The patch of the target covered by this binder is mostly the exposed face of helices. Nonpolar side chains make up much of it: leucines, valines, methionines and alanines, with a glutamine and a threonine among them. A lysine sits toward one edge. A binder therefore needs greasy side chains for the middle and polar or charged ones where the surface changes character.

The target is a MarR family transcriptional regulator from the melanogaster group of fruit flies, a family best known for DNA-binding proteins that control genes. The binder is a nanobody, a single antibody domain that makes contact largely through three loops, CDR1, CDR2 and CDR3. Both chains are numbered sequentially from their first residue, not by an antibody scheme.

Target sequence: MSSENSSDYREKEDDDMERIVWEGMDVLGASISKMTILQMVSVATDQKVLKIVDSVDEAIDNLIGKGLVCKQNGKYQIVNSKESAAELEKIGV

Starting nanobody: QVQLQESGGGLVQAGGSLRLSCAASGTISSDNFAGWYRQAPGKEREFVATILSPDFTDYADSVKGRFTISRDNAKNTVYLQMNSLKPEDTAVYYCAVHTLRGGLGGYWGQGTQVTVSS

In silico complex, binder last:
């Protein structure tokens, strides 16, 4: 598998993108499109949308799998509940 | 520190227009984004519009096609042009500026009342 420290770095990079996506969505407080998520991340990381699309897609999928984001009618919104607090801490929120 | 002051609210008849302004006391840098929110009595604050860059804006479905957000960096001001106003647009409108980089930062204005009479 991976070493303890190497695995932590790769997981933290994934969690960093998850944190950035979730916090941006929380700040907007809205049901938002994937393009808006991409633009928020593009601004936050100073990276072009085409460079980040795959990592943002993966972050969104992971956040949905953790119950921190839901998708409805082609848009995404955060889930912020007592049950989600532990998961939010794990991604650095 | 950034302080935000909204202006331009008031009473208007349905179908009318208003332009809200949000003057910032500090520089709104490119890694901050601005938005407008509103809160009607007895309701939660809801998103209205955001401007993430000169070329990217987004809106709540309820205001698409009627409201336009813009910003003038030279004047350090964010605007919300509201056309074809409806009674359900009645609310206190708040300007906000947020950052996704560095320290926690969200700056909110005190709000400006918009009342749309039927």
């Amino acid at each position: 598998m991976s070493s303890e420290n190497s695995s932590d770095y790769r997981e933290k990079e994934d969690d960093d993108m998850e944190r950035i996506v979730w916090e941006g969505m929380d700040v907007l407080g809205a049901s938002i499109s994937k393009m808006t998520i991409l633009q928020m991340v593009s601004v936050a990381t100073d990276q072009k949308v085409l460079k980040i699309v795959d990592s943002v897609d993966e972050a969104i999928d992971n956040l949905i799998g953790k119950g921190l984001v839901c998708k409805q009618n082609g848009k995404y919104q955060i889930v912020n509940s007592k049950e989600s607090a532990a998961e939010l801490e794990k991604i650095g929120v | 520190q950034v302080q935000l002051q909204e202006s331009g609210g008031g009473l208007v008849q349905a179908g009318g227009s208003l332009r809200l302004s949000c003057a910032a006391s500090g520089t709104i840098s490119s890694d901050n984004f601005a938005g407008w929110y509103r809160q009607a009595p007895g309701k939660e604050r809801e998103f209205v519009a955001t401007i993430l860059s000169p070329d990217f804006t987004d809106y709540a479905d309820s205001v698409k096609g009627r409201f336009t957000i813009s910003r003038d960096n030279a004047k350090n001001t964010v605007y919300l042009q509201m056309n074809s106003l409806k009674p359900e647009d009645t609310a206190v409108y708040y300007c906000a500026v947020h950052t996704l980089r560095g320290g926690l930062g969200g700056y909110w204005g005190q709000g400006t009342q918009v009342t749309v009479s039927s």

Structures and binding changes alike were computed by a model that judges predicted interfaces; nothing here was measured.

In the starting model, binder residues Phe33 (CDR1) and His98 (CDR3) lay against the target's Val27, and Phe33 also met Leu28. Leu52 and Phe56 in CDR2 covered the target's Gln39, while Leu100 in CDR3 reached Gly24, Met40 and Ala44. The binder's Asp58 hydrogen-bonded to the target's Thr36, and its Asp61 formed a salt bridge with Lys75. Each variant below carries one substitution and is compared with the working design, the best found up to that point.

## Aspartate in place of His98

His98 sits in CDR3, where it rested against the target's Val27. The substitution swapped its ring for a short, negatively charged side chain. The variant was a far poorer predicted binder, and the working design stayed as it was. The model no longer settled on a trustworthy arrangement, so there are no new contacts to read. A likely reason is that a charge suits a nonpolar neighbor such as Val27 badly.

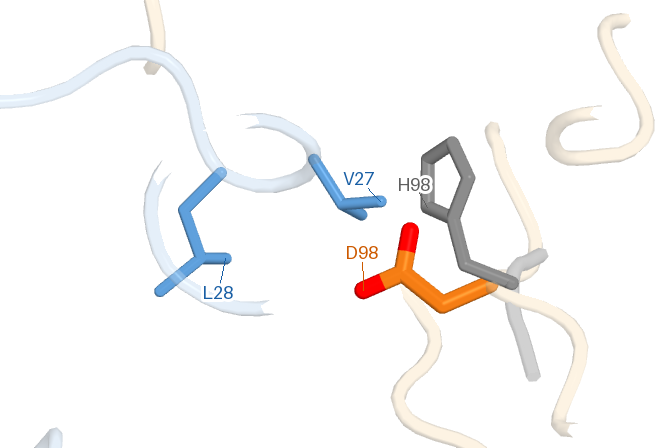
Aspartate in place of His98, laid onto the earlier design's pose, near the target's Val27 and Leu28, with the old side chain in gray, the new one in orange and the target's residues in blue. Here and below, any dashes link polar atoms that lie close in one sampled model; a bond that most other predictions lack is treated as absent in the text.

## Alanine in place of Thr50

Thr50, in CDR2, lay against the target's Leu28. Alanine is smaller and has no hydroxyl group. The predicted effect was negative, and the substitution was dropped. Ala50 made only marginal contact with Leu28. Elsewhere, Phe33 picked up Met40, but Arg101 lost a hydrogen bond to the backbone of the target's Val43. The shorter side chain probably leaves Leu28 less well covered.

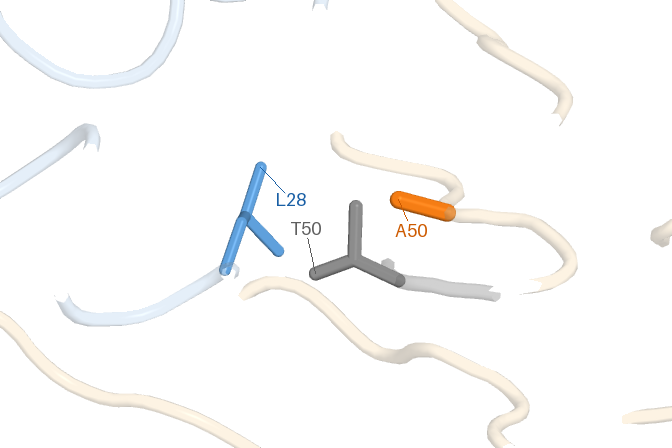
Alanine in place of Thr50, beside the target's Leu28.

## Phenylalanine in place of Leu104

Leu104, in CDR3, had no steady contact with the target. Phenylalanine is also nonpolar, but larger and aromatic. By the model, this variant was more likely to bind, and it became the working design. Phe104 lay across the target's Ile20, Glu23, Gly24, Val27 and Ala44. Phe33 gained contacts with Gln39 and Met40, while Leu52 exchanged Met40 for Val43. The larger ring probably helped by covering nonpolar surface that the leucine had left open.

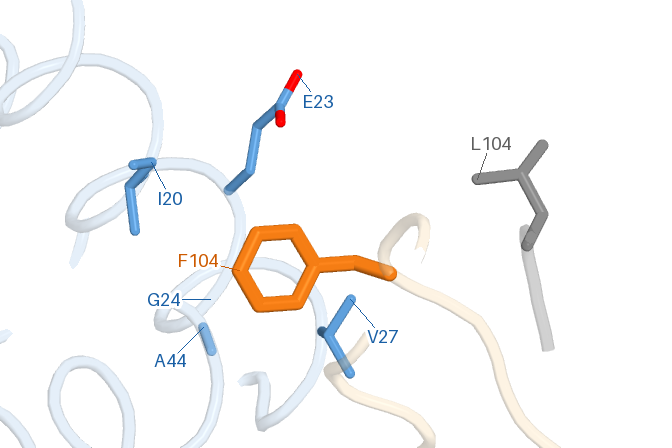
Phenylalanine in place of Leu104, with the old binder laid onto the new pose, near the target's Ile20, Glu23, Gly24, Val27 and Ala44.

## Glutamine in place of Asp58

In the working design, Asp58 of CDR2 was busy: it formed a salt bridge with the target's Lys75 and hydrogen bonds to Ser33, the Ser33 backbone and Thr36. Glutamine is longer and still polar, but uncharged. It was expected to be a weaker binder, so Asp58 stayed. Gln58 kept the hydrogen bond to the Ser33 backbone and touched Ile32, but the other polar links were gone, as was one from the binder's Tyr59 backbone to Lys75. Losing the negative charge opposite a lysine is the likely cost.

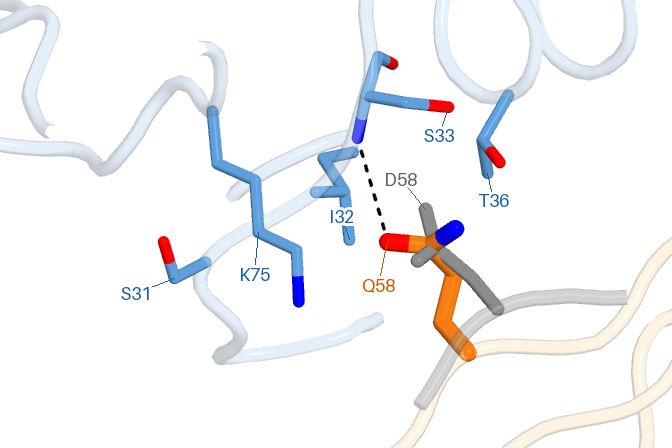
Glutamine in place of Asp58, near the target's Ser31, Ile32, Ser33, Thr36 and Lys75.

## Lysine in place of Arg101

Arg101, in CDR3, paired with the target's Asp46 through a salt bridge. Lysine is a different shape but carries the same positive charge. The model saw next to no difference in binding, and the working design was kept. Lys101 held the salt bridge to Asp46 and also lay against Val43. The shared charge probably explains the even result.

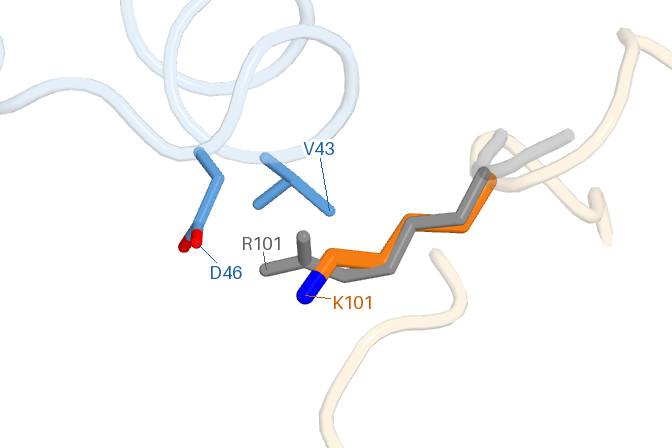
Lysine in place of Arg101, near the target's Val43 and Asp46.

## Valine in place of Phe104

This substitution returned to position 104, where Phe104 covered Ile20, Glu23, Gly24, Val27 and Ala44 of the target. Valine is nonpolar but much smaller. Predicted binding was about level with the working design, which did not change. Val104 touched only Glu23, yet the whole pose shifted: Leu100 also reached Glu23, Thr50 met Leu28 and Leu52 regained Met40, while Phe33 lost Leu28 and Gln39. Contacts gained elsewhere may have made up for the smaller side chain.

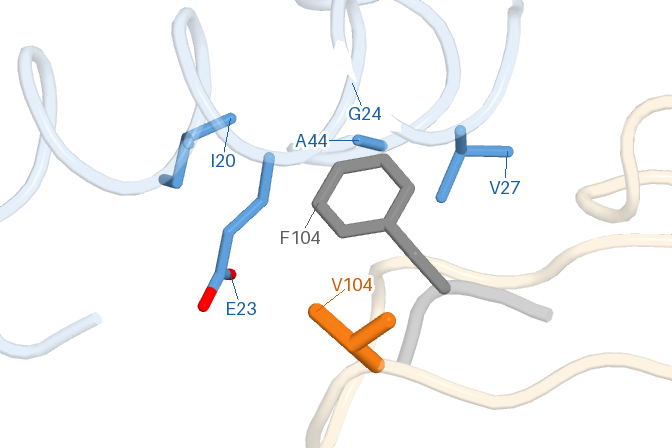
Valine in place of Phe104, near the target's Ile20, Glu23, Gly24, Val27 and Ala44.

## Tyrosine in place of Phe104

Here the same Phe104, with the same five target neighbors, gave way to tyrosine, which keeps the aromatic ring and adds a hydroxyl group. This variant, too, was predicted to bind about as well as the working design, and it was not carried forward. Tyr104 lay against Glu23, Asp26 and Val27 and hydrogen-bonded to Asp26, but it no longer met Ile20, Gly24 or Ala44. The new polar link may roughly balance the lost nonpolar contact.

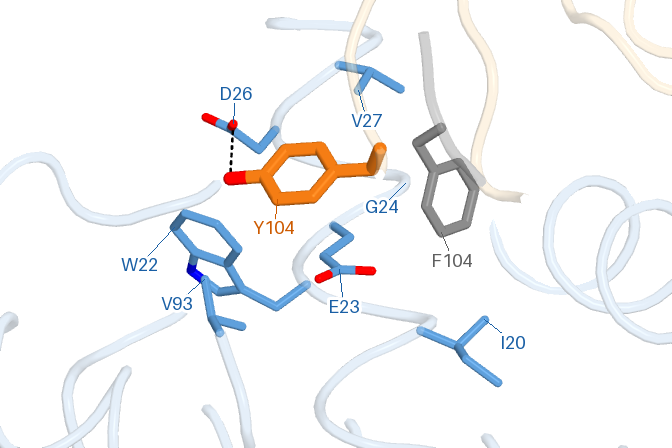
Tyrosine in place of Phe104, near the target's Ile20, Trp22, Glu23, Gly24, Asp26, Val27 and Val93.

## Methionine in place of His98

His98 now rested on both Val27 and Leu28 of the target. Methionine is flexible and nonpolar, which looks like a natural match for two greasy neighbors. The model nevertheless made it a poorer predicted binder, and His98 remained. Met98 touched the same two residues. Phe33 lost Gln39 and Leu52 lost Val43, but the contacts at position 98 itself do not explain the drop.

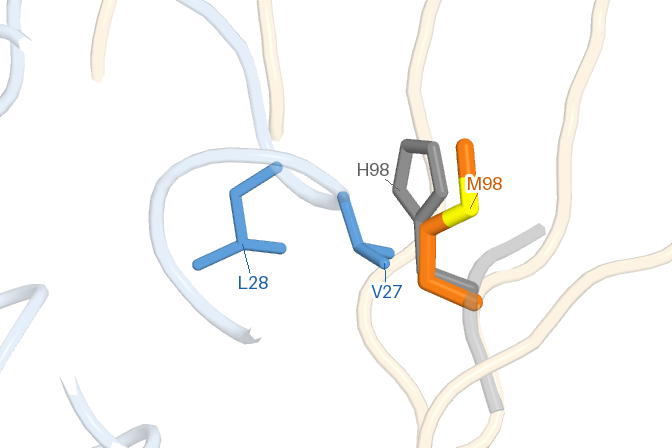
Methionine in place of His98, near the target's Val27 and Leu28.

## Valine in place of Thr50

Thr50 now only grazed the target's Leu28 and Thr36. Valine is close to threonine in size but trades the hydroxyl for a methyl group. The predicted change was negligible, and the working design was left alone. Val50 still grazed Leu28, and Leu52 lost its contact with Val43. The similar size probably accounts for the match.

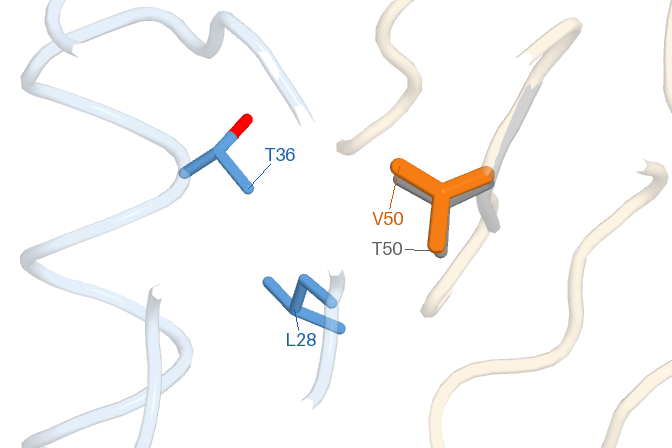
Valine in place of Thr50, near the target's Leu28 and Thr36.

## Lysine in place of Asp31

Asp31, in CDR1, lay against the target's Val43. Lysine reverses its charge and is considerably longer. Even so, the variant was neither more nor less likely to bind, by the model, and Asp31 was retained. Lys31 made only slight contact with Val43, while Arg101 gained Ala44. Since Asp31 had no charged partner on the target, its charge probably mattered little.

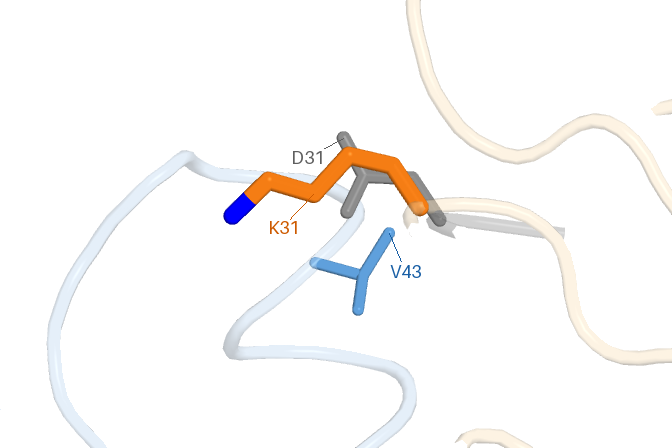
Lysine in place of Asp31, near the target's Val43.

## Arginine in place of Gly105

Gly105, next to Phe104 in CDR3, made only glancing contact with the target's Val27. Arginine puts a long, positively charged side chain there. Predicted binding held steady, and the substitution was not kept. Arg105 touched Val27 no more than glycine had. His98 gained a hydrogen bond to the Val27 backbone, and Leu52 lost Val43. The new side chain seems to have found little to do at the interface.

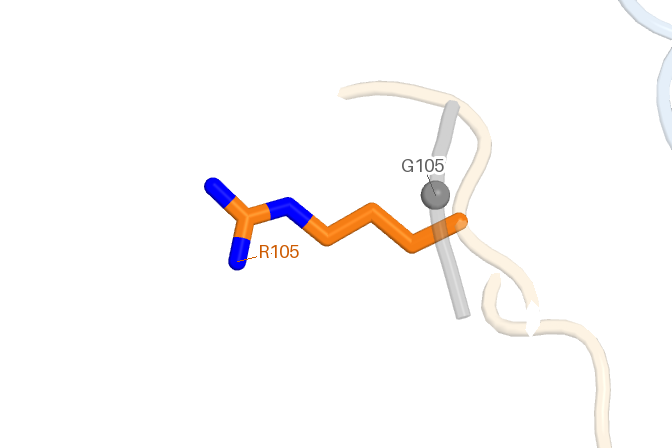
Arginine in place of Gly105, with no target residue close enough to be drawn.

## Leucine in place of Phe33

Phe33, in CDR1, lay over the target's Leu28, Gln39 and Met40. Leucine is nonpolar too, but smaller and without a ring. The predicted effect was strongly negative, so Phe33 stayed. Leu33 still met Leu28 and Met40 but not Gln39, and the neighboring Tyr37 lost its packing on Leu28. The leucine is probably too small to fill the space the ring had occupied.

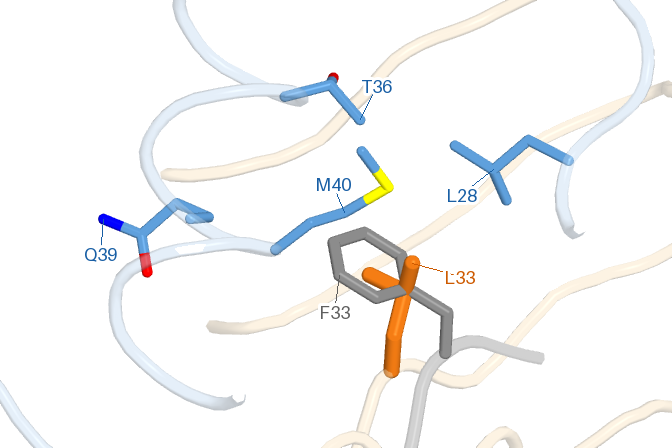
Leucine in place of Phe33, near the target's Leu28, Thr36, Gln39 and Met40.

## Histidine in place of Phe33

Histidine offered another test of Phe33 and its contacts with Leu28, Gln39 and Met40. It keeps an aromatic ring, but a smaller and more polar one. This, too, was expected to be a much weaker binder, and the working design held. His33 touched only Leu28, although His98 gained a hydrogen bond to the Val27 backbone. A polar ring is probably a poor fit beside Leu28 and Met40.

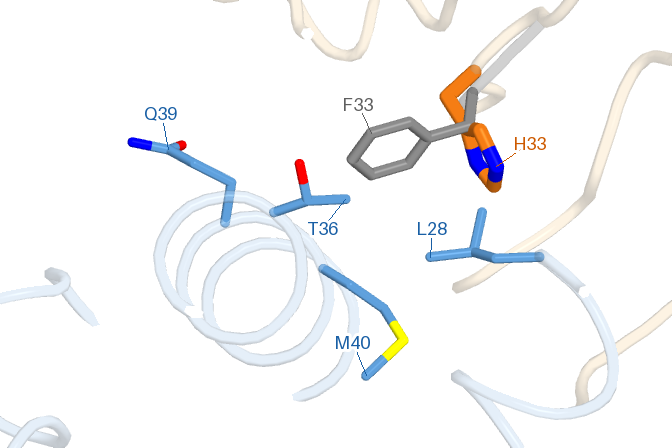
Histidine in place of Phe33, near the target's Leu28, Thr36, Gln39 and Met40.

## Serine in place of Phe56

Phe56, in CDR2, lay against the target's Met35 and Gln39. Serine is small and polar, so most of that coverage would go. The variant was a better predicted binder and became the new working design. Ser56 formed a hydrogen bond to Gln39 and gave up Met35. One plausible reading is that a small polar side chain suits the polar Gln39 better than a bulky ring does.

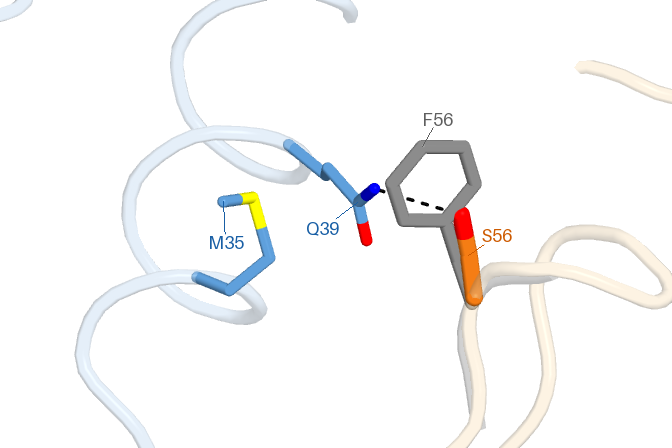
Serine in place of Phe56, near the target's Met35 and Gln39.

## Glycine in place of Asp58

Asp58 still held its salt bridge to the target's Lys75 and its hydrogen bonds to Ser33, the Ser33 backbone and Thr36, and it also touched Ile32. Glycine has no side chain to do any of this. The variant was far less likely to bind, by the model, and Asp58 was kept. No dependable pose emerged, so new contacts cannot be described. Losing the charge and every side-chain hydrogen bond at once is the probable cause.

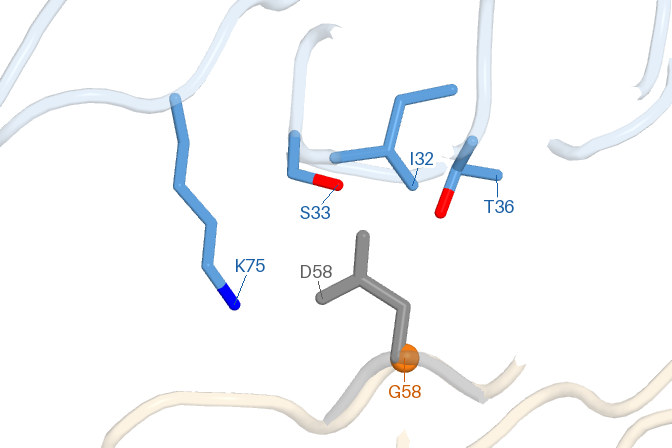
Glycine in place of Asp58, laid onto the earlier design's pose, near the target's Ile32, Ser33, Thr36 and Lys75.

## Leucine in place of Gly105

Gly105 was still only brushing the target's Val27. Leucine adds a nonpolar side chain of moderate size. It made a poorer predicted binder, and the glycine stayed. Leu105 had no lasting contact with the target. The contacts do not settle why, though a greasy side chain with no partner on the target may carry a cost that the charged arginine avoided.

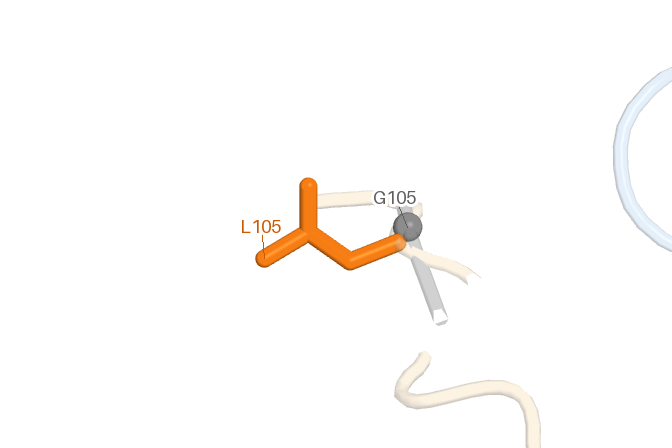
Leucine in place of Gly105, with no target residue close enough to be drawn.

## Glutamate in place of Asp58

Asp58 had the same salt bridge and hydrogen bonds as before, plus its contact with Ile32. Glutamate carries the same negative charge on a side chain one carbon longer. It was expected to be a stronger binder and was carried forward. Glu58 kept every one of those contacts and added packing on Thr36. Thr50 met Leu28, Leu52 met Gln39, and His98 hydrogen-bonded to the Val27 backbone; in exchange, Phe33 lost Gln39, Leu52 lost Val43 and Asp61 lost its salt bridge to Lys75. The extra length, with the charge preserved, probably helps.

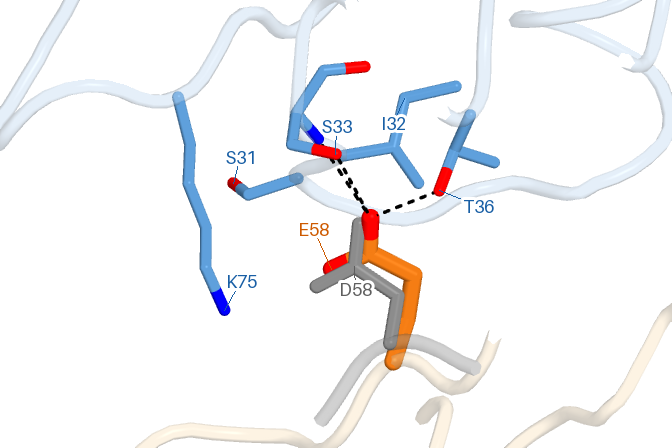
Glutamate in place of Asp58, near the target's Ser31, Ile32, Ser33, Thr36 and Lys75.

## Alanine in place of Leu52

Leu52, in CDR2, now lay against the target's Gln39. Alanine is nonpolar as well, but cuts the side chain back to a single methyl group. The predicted effect was negative, and large, so the substitution was rejected. Ala52 had no steady contact with the target, and Arg101 lost its packing on Val43. The alanine is probably too short to reach the surface.

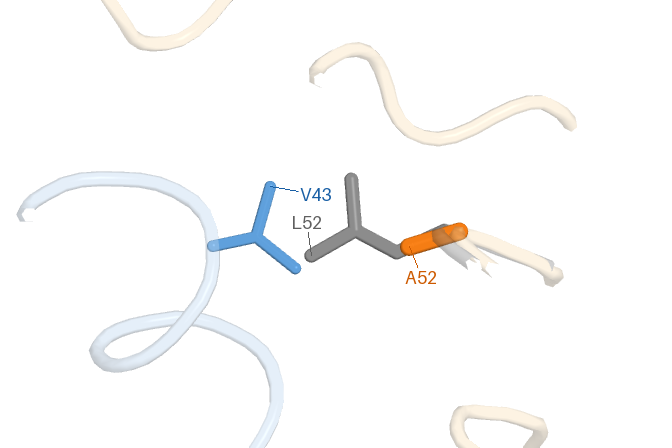
Alanine in place of Leu52, with the old binder laid onto the new pose, near the target's Val43.

## The final design

The best design overall carries three substitutions: phenylalanine in place of Leu104, serine in place of Phe56 and glutamate in place of Asp58. It is a far better predicted binder than the starting nanobody, and the model is confident in its interface.

Final nanobody: QVQLQESGGGLVQAGGSLRLSCAASGTISSDNFAGWYRQAPGKEREFVATILSPDSTEYADSVKGRFTISRDNAKNTVYLQMNSLKPEDTAVYYCAVHTLRGGFGGYWGQGTQVTVSS

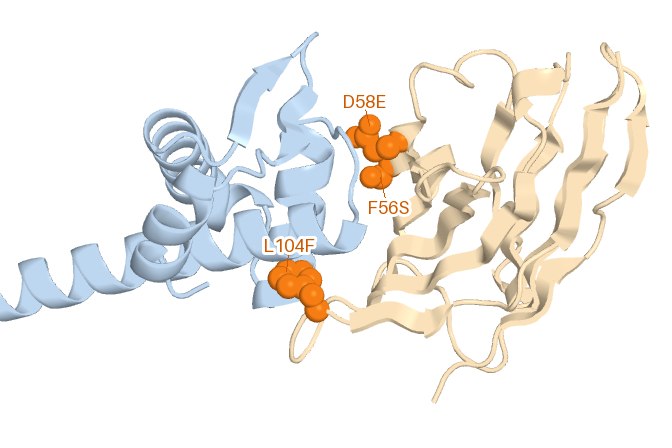
The whole final complex, with the target in pale blue, the binder in pale orange and the side chains that differ from the start as orange spheres.

## What this target wants from a binder

The predictions favor a large, nonpolar aromatic side chain at position 33, over the target's Leu28 and Met40; both leucine and histidine cost a great deal there. Position 52 needs a nonpolar side chain with more reach than alanine.

Position 58 calls for a negative charge facing the target's Lys75, with hydrogen bonds to Ser33 and Thr36. Glutamate did better than aspartate, while glutamine was poorer and glycine much poorer. At position 101, a positive charge opposite Asp46 appears to be enough, whether from arginine or lysine.

Position 104 is more forgiving. Phenylalanine improved on leucine, but valine and tyrosine came out level with phenylalanine, so neither size nor aromaticity alone explains the pattern. Histidine is the best choice seen at 98, where aspartate was especially costly and methionine also lost ground, for reasons the contacts leave open. At 50, threonine and valine were equivalent and alanine was too small. At 56, a small polar serine beside Gln39 was favored over a bulky ring.

The main things to avoid are trimming the side chains at 33 and 52, removing the charge at 58 and placing a negative charge at 98. Positions 31 and 105 offer less to gain: lysine at 31 and arginine at 105 changed little, and leucine at 105 was a step back.